# Mutating a minibinder against a cnidarian restricted protein

The starting design was a 72-residue minibinder with three helices and a long, acidic loop after the first. Modelling found no well-defined position for it on its target, a cnidarian restricted protein from Clytia hemisphaerica. All structures and binding outcomes described here were computed, and none was checked by experiment.

Target sequence: TEKEKDLLTPEELEAKTVANRRSSRCHKTSKRLQKIGKTIESLDEEEQEMVLAMTGEVMTDEESDEDENNVKIIMRRKLSWRSDKFELSMEKINSKTTNKTLMYRVNGLPSTRQPSENTNPIFVRNTENVE

Starting design: SEENFSEEQRERIQDIIILALDEFFYEEDDDDFGNISEEKIEAVFERIAAALGGDEDAYEFAASRFLEIIRS

Here is the predicted structure of the unmutated complex.
Amino acid sequence: TEKEKDLLTPEELEAKTVANRRSSRCHKTSKRLQKIGKTIESLDEEEQEMVLAMTGEVMTDEESDEDENNVKIIMRRKLSWRSDKFELSMEKINSKTTNKTLMYRVNGLPSTRQPSENTNPIFVRNTENVE
Amino acid sequence: SEENFSEEQRERIQDIIILALDEFFYEEDDDDFGNISEEKIEAVFERIAAALGGDEDAYEFAASRFLEIIRS
Repeated sequence: TEKEKDLLTPEELEAKTVANRRSSRCHKTSKRLQKIGKTIESLDEEEQEMVLAMTGEVMTDEESDEDENNVKIIMRRKLSWRSDKFELSMEKINSKTTNKTLMYRVNGLPSTRQPSENTNPIFVRNTENVE
Repeated sequence: SEENFSEEQRERIQDIIILALDEFFYEEDDDDFGNISEEKIEAVFERIAAALGGDEDAYEFAASRFLEIIRS
């Protein structure tokens, strides 16, 4: 409550609020796409496994922002470590929705988030061959 | 069961279910994830019924499948 806010600087409080909104949005997106993915019969076995296992941790960061004209946008920050197979699976799932409300999304700098120790390796790019 | 539908009918029904799921779980401006209400479910069922044009068998299948998915 108010007592706990007295222990945080305004900058610390704002950063925590932004991170919580990002996490909540990623969680909600993961749930929505997971339900849609369970409906798609054409997914192969690996894609189905990804749909069942995905969480907000592997969702693209989306943050509310404004462009230079003060128009509301969603800033997308890509996760450079996401595996190609998962990226293709997400494209396939998103293509099934007719509501392409991505018109207010712009690509920003990549996300700085890294996978955790517990992140399922099926979501993580094999970096051995990046060079 | 969906074996009673042609592949084209099944795909159309699945597209309708997908649109219903997208609408049901899409959030514009809310603060609570996963809030399942009878009113929200009823609104989605009305849209599924309308999209299926009075096909009772397709409606029963789609509504049952939708409920299965949101509860899973």

## 1. R10E

The first variant reversed the charge of R10, in the binder's first helix, whose contacts could not be assigned. It was predicted to bind worse than the starting design and was dropped. Its placement was also uncertain, although the loss suggested a use for positive charge at this position.

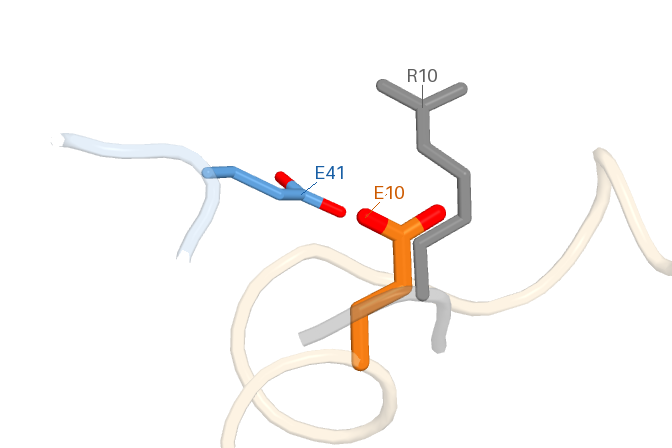
R10E near target E41, with the old side chain in gray, the new one in orange and the target residue in blue. The close-ups each come from a single predicted structure, whose polar contacts are dashed; the description keeps to bonds found in a majority of the models.

## 2. D32F, F33N, I69Y and I70Y

Two loop mutations, D32F and F33N, were combined with I69Y and I70Y in the third helix, all at sites without known partners. The variant underperformed the starting design in silico. No reliable arrangement emerged, and the loss could not be traced to any one mutation.

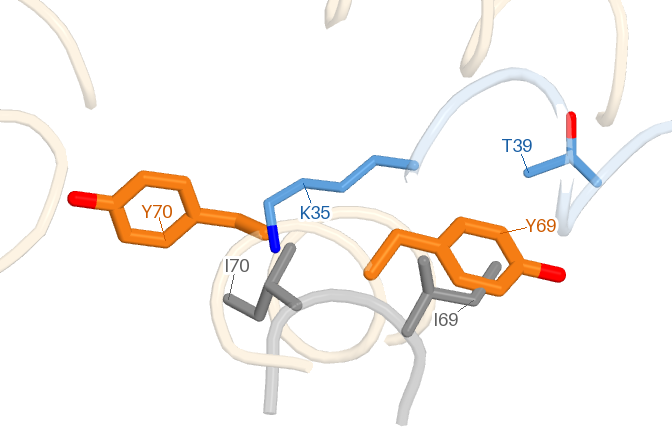
I69Y and I70Y beside target K35 and T39.

## 3. F25K

F25K replaced an aromatic loop residue, whose contacts were undefined, with a flexible, positively charged one. The mutation was predicted to impair binding, and the starting design was retained. The complex remained unresolved, but losing a nonpolar ring or adding charge against a lysine-rich target could each have been unfavorable.

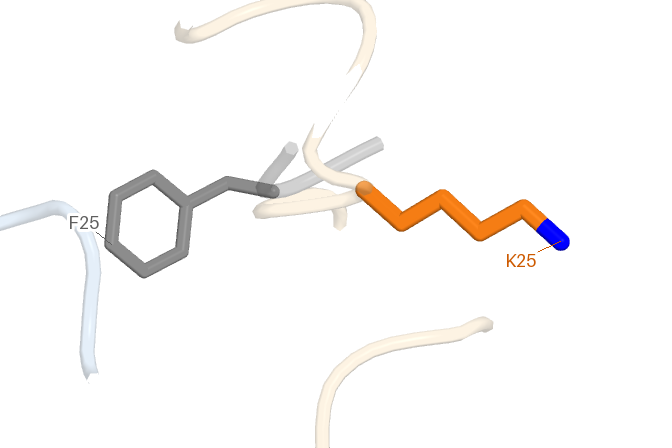
F25K, with the old binder laid onto the new pose and no target residue close enough to draw.

## 4. Q14K and F33M

This variant paired Q14K in the first helix with F33M in the loop. Neither original residue had an assignable partner. Predicted binding was essentially unchanged, and neither mutation was kept. K14 lay against target E41 and formed a salt bridge with it, while M33 grazed target K28. A plausible ion pair was thus not enough to improve the variant as a whole.

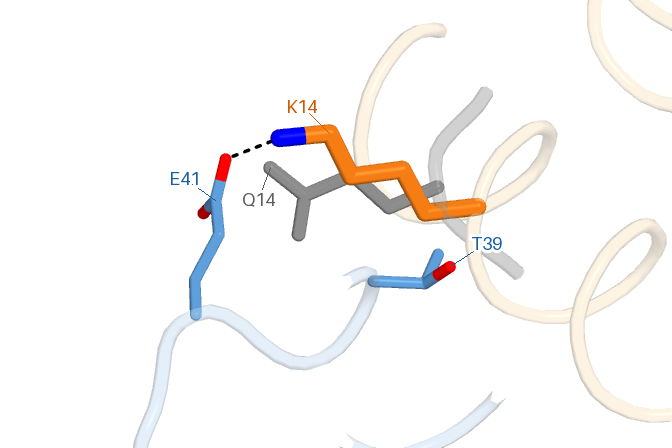
Q14K with target T39 and E41.

## 5. L21Y, Y26K, D31S and R65K

L21Y in the first helix, Y26K and D31S in the loop, and R65K in the third helix altered residues whose contacts were still unknown. The variant performed about as well as the starting design in silico and did not replace it. Without a dependable model of the complex, neutral mutations could not be distinguished from opposing effects that cancelled.

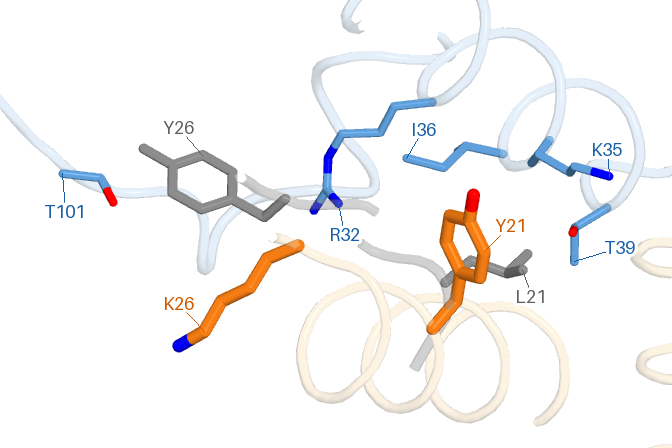
L21Y and Y26K among target R32, K35, I36, T39 and T101.

## 6. D55H

D55H exchanged an aspartate with no defined partner, in the loop between the second and third helices, for histidine. The result was a predicted gain, and the variant became the best design so far.

The binder now had a defined position, with its first helix against the target, yet H55 itself made no persistent contact. The contacts therefore did not explain the gain. Removing a negative charge may have acted indirectly, perhaps through the binder's own fold.

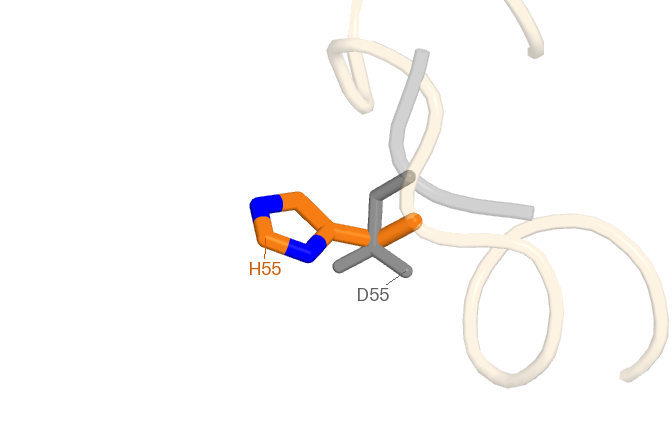
D55H, with no target residue near enough to be shown.

## 7. D22Q and D31Y

On the D55H background, D22Q neutralized a first-helix residue that formed a salt bridge with target R32 and rested on T97. D31Y changed a loop residue with no regular partner. The variant was predicted to bind far worse and was discarded. Its placement became uncertain, possibly through loss of the salt bridge, although D31Y could equally have been responsible.

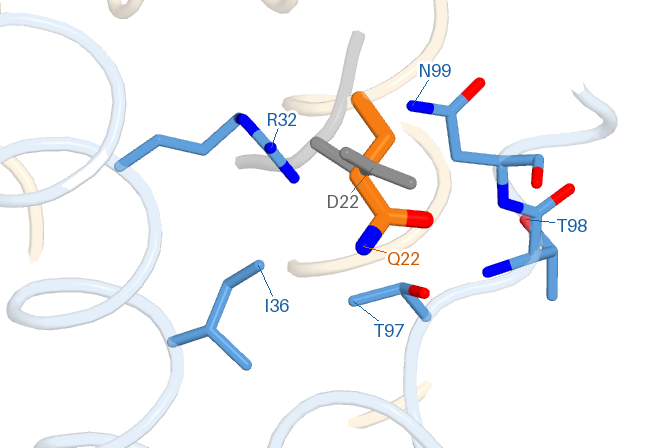
D22Q laid onto the earlier design's pose, near target R32, I36, T97, T98 and N99.

## 8. R10N

In the best design so far, binder R10 formed a salt bridge with target E41, and R10N substituted a shorter, neutral side chain. A large predicted loss followed, and the binder no longer settled in a clear position. Together with R10E, this suggested that position 10 needed a positive charge able to reach E41.

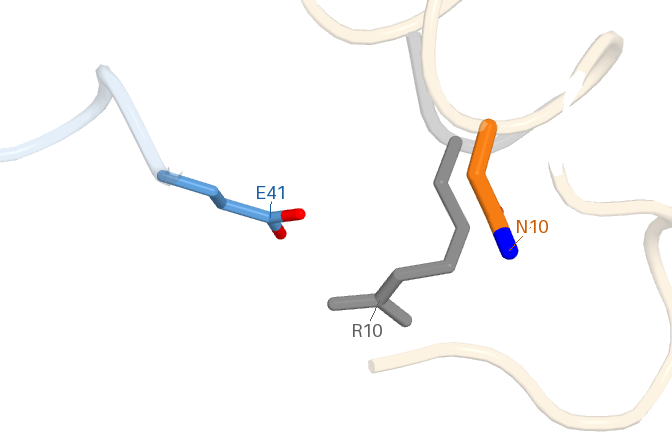
R10N beside target E41.

## 9. D31R

D31R reversed the charge of a loop aspartate that had no lasting contact with the target. The variant underperformed the D55H design in silico by a wide margin and could not be placed reliably. No lost contact accounted for this. Aspartate may have supported the loop's shape or its attraction to a basic surface, although the earlier variant containing D31S had shown no net loss against the poorly placed starting design.

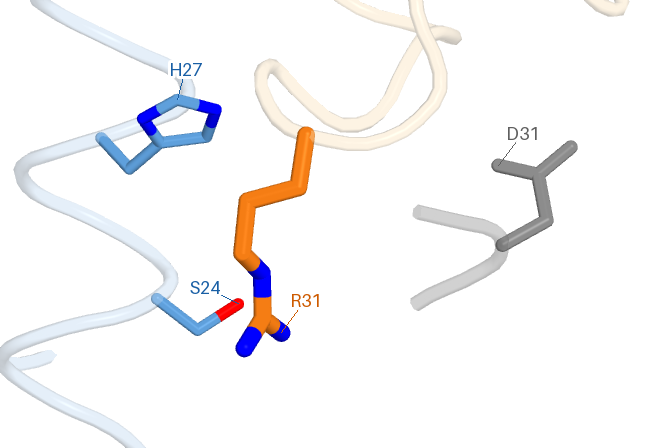
D31R superimposed on the earlier design's pose, with target S24 and H27.

## 10. Q14E and D22E

Q14E and D22E placed two glutamates in the first helix. Q14 had rested against target T39 and I40, while D22 had paired with target R32 and touched T97. Together the mutations were predicted to improve binding, and both were carried forward with D55H.

E14 formed a salt bridge with target K96 and a hydrogen bond to the backbone of target E41, despite lying near that residue's negative charge. E22 gave up the R32 salt bridge, stayed against T97, and hydrogen-bonded to the backbone and side chain of target T98. Its extra reach may have suited this target loop, but the contributions of the two mutations were not separated.

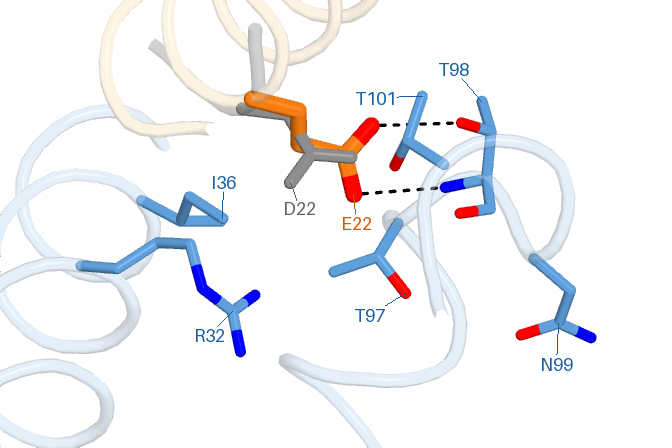
D22E with target R32, I36, T97, T98, N99 and T101.

## 11. E14I, L21E, D32S and R65I

E14I replaced the glutamate that engaged target E41 and K96, and L21E changed a first-helix leucine lying against target K35 and I36. D32S altered a loop residue without a stable contact, and R65I replaced a third-helix arginine hydrogen-bonded to the backbone of target K38. The combination was predicted to impair binding severely and was not kept. No clear binding geometry remained. Lost polar interactions and a new charge beside I36 were both plausible causes.

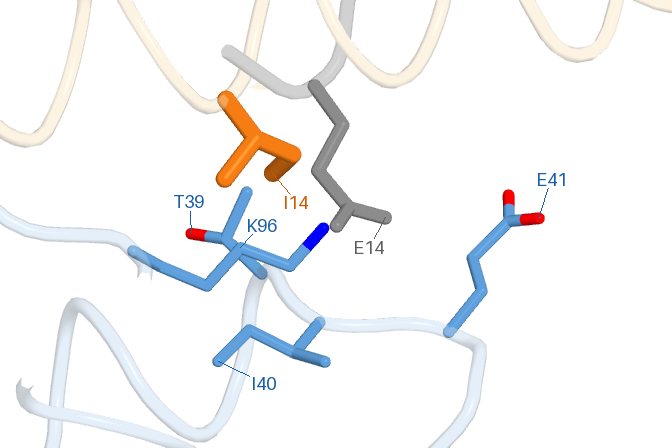
E14I laid onto the earlier design's pose, near target T39, I40, E41 and K96.

## 12. L21I

L21I exchanged the leucine against target K35 and I36 for its beta-branched isomer. This variant outperformed the best design so far in silico and took its place. I21 kept both partners, and binder F25 gained a contact with target K31. The different branching probably preserved nonpolar packing while adjusting how the neighboring loop met the target helix.

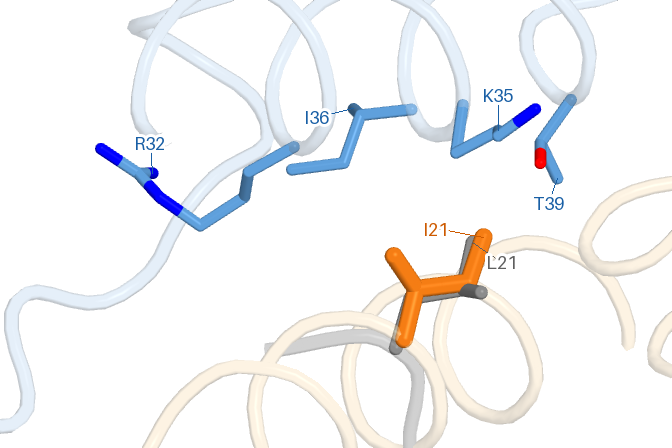
L21I among target R32, K35, I36 and T39.

## 13. F33P, G34D, A49G and S72N

F33P and G34D altered the long loop, A49G the second helix and S72N the C-terminus. F33 had only brushed target K28, and G34 and A49 had no consistent partners. S72 had hydrogen-bonded to target K38 and, through its own backbone, to K35. The variant was predicted to bind better, and all four mutations were retained.

P33 sat against target K28 and K31. D34 touched and hydrogen-bonded to target H27 and formed a salt bridge with K31. G49 stayed out of the interface, and N72 only skimmed K35 and K38. Elsewhere, binder F25 gained contact with K28, and the backbones of binder E22 and Y26 bonded to target T101 and K28, respectively. A stiffer, more acidic loop may have fitted this basic helix better, although no mutation was tested alone.

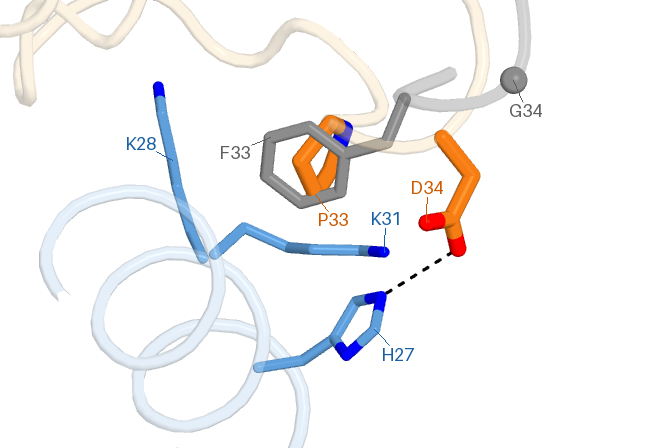
F33P and G34D with target H27, K28 and K31.

## 14. A50E and I70M

A50E added a charge at a second-helix site with no sustained target contact, and I70M changed a third-helix residue that lightly touched target K35. The pair produced a large predicted loss and was dropped. The binder's position became ill defined, which such marginal contacts did not explain. Disturbed packing among its own helices was one possibility.

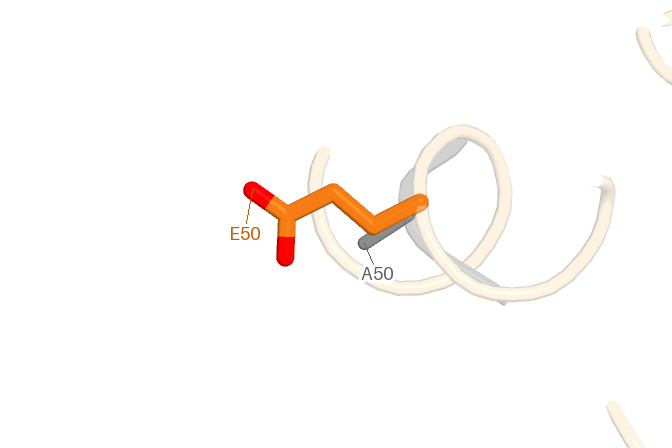
A50E overlaid on the earlier design's pose, with no target residue close enough to draw.

## 15. F25A

Binder F25 lay against target K28, K31, R32 and K35, and F25A reduced its side chain to a methyl group. The variant was predicted to bind far worse, so phenylalanine stayed.

A25 touched only R32. Binder L19 lost contact with target T98, I21 with target I36, and the E22 backbone with target T101. New contacts from binder E22 to I36 and binder I70 to K35 did not compensate. The ring probably anchored the interface against the nonpolar stems of the basic side chains, a reading consistent with the loss from F25K.

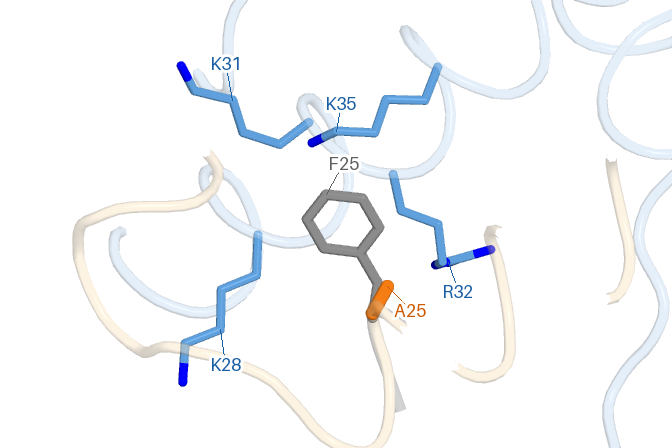
F25A facing target K28, K31, R32 and K35.

## 16. D29G

D29G removed the side chain of a loop aspartate whose backbone hydrogen-bonded to target K28. In silico, the variant greatly underperformed the best design so far and was discarded. It had no dependable placement. Because glycine could in principle form the same backbone bond, added flexibility or lost negative charge seemed the likelier cause.

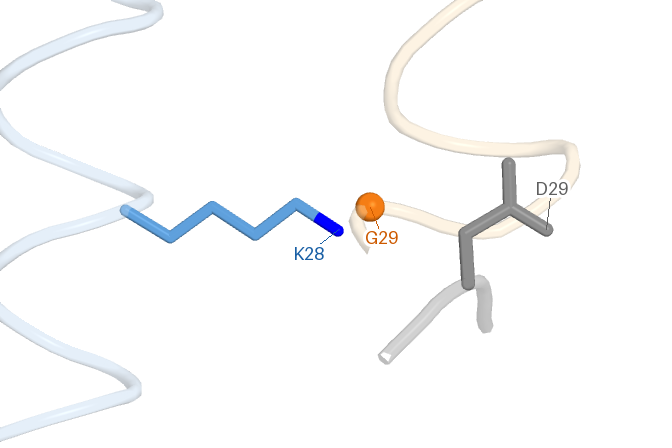
D29G laid onto the earlier design's pose, beside target K28.

## The final design and what the predictions favored

The best design overall was variant 13, which carried Q14E, L21I, D22E, F33P, G34D, A49G, D55H and S72N. It was predicted to bind far better than the starting design, and its interface was modelled with confidence.

Final design: SEENFSEEQRERIEDIIILAIEEFFYEEDDDDPDNISEEKIEAVFERIGAALGGHEDAYEFAASRFLEIIRN

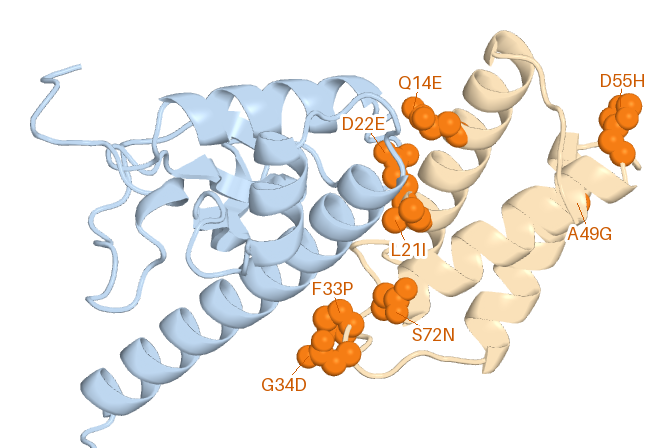
The whole final complex, with the target in pale blue, the binder in pale orange and side chains that differ from the start as orange spheres.

The predictions favored a nonpolar patch laid against the target's basic helix. An aromatic ring at binder position 25 spanned target K28 to K35, and isoleucine was preferred to leucine at position 21. Binder I17, I18 and I69 extended the patch over target K35, I36 and T39, and binder R65 bonded to the K38 backbone, although none of these four was mutated alone.

Polar contacts flanked this patch. Arginine was favored at binder position 10, opposite target E41. Glutamates at positions 14 and 22, favored as a pair, reached target K96 and the loop around T98 and N99. In the binder's acidic loop, D29, P33 and D34 met target H27, K28 and K31, while E27, which was never varied, paired with target R105 and lay against L102 and M103.

The predictions argued against removing the ring at position 25 or the positive charge at position 10, and against glycine at 29 or arginine at 31. They also advised care outside the interface, where mutations could shift predicted binding in either direction. Overall, they favored a binder with a hydrophobic center, an arginine facing E41 and an acidic, probably well-ordered loop along the target's lysines.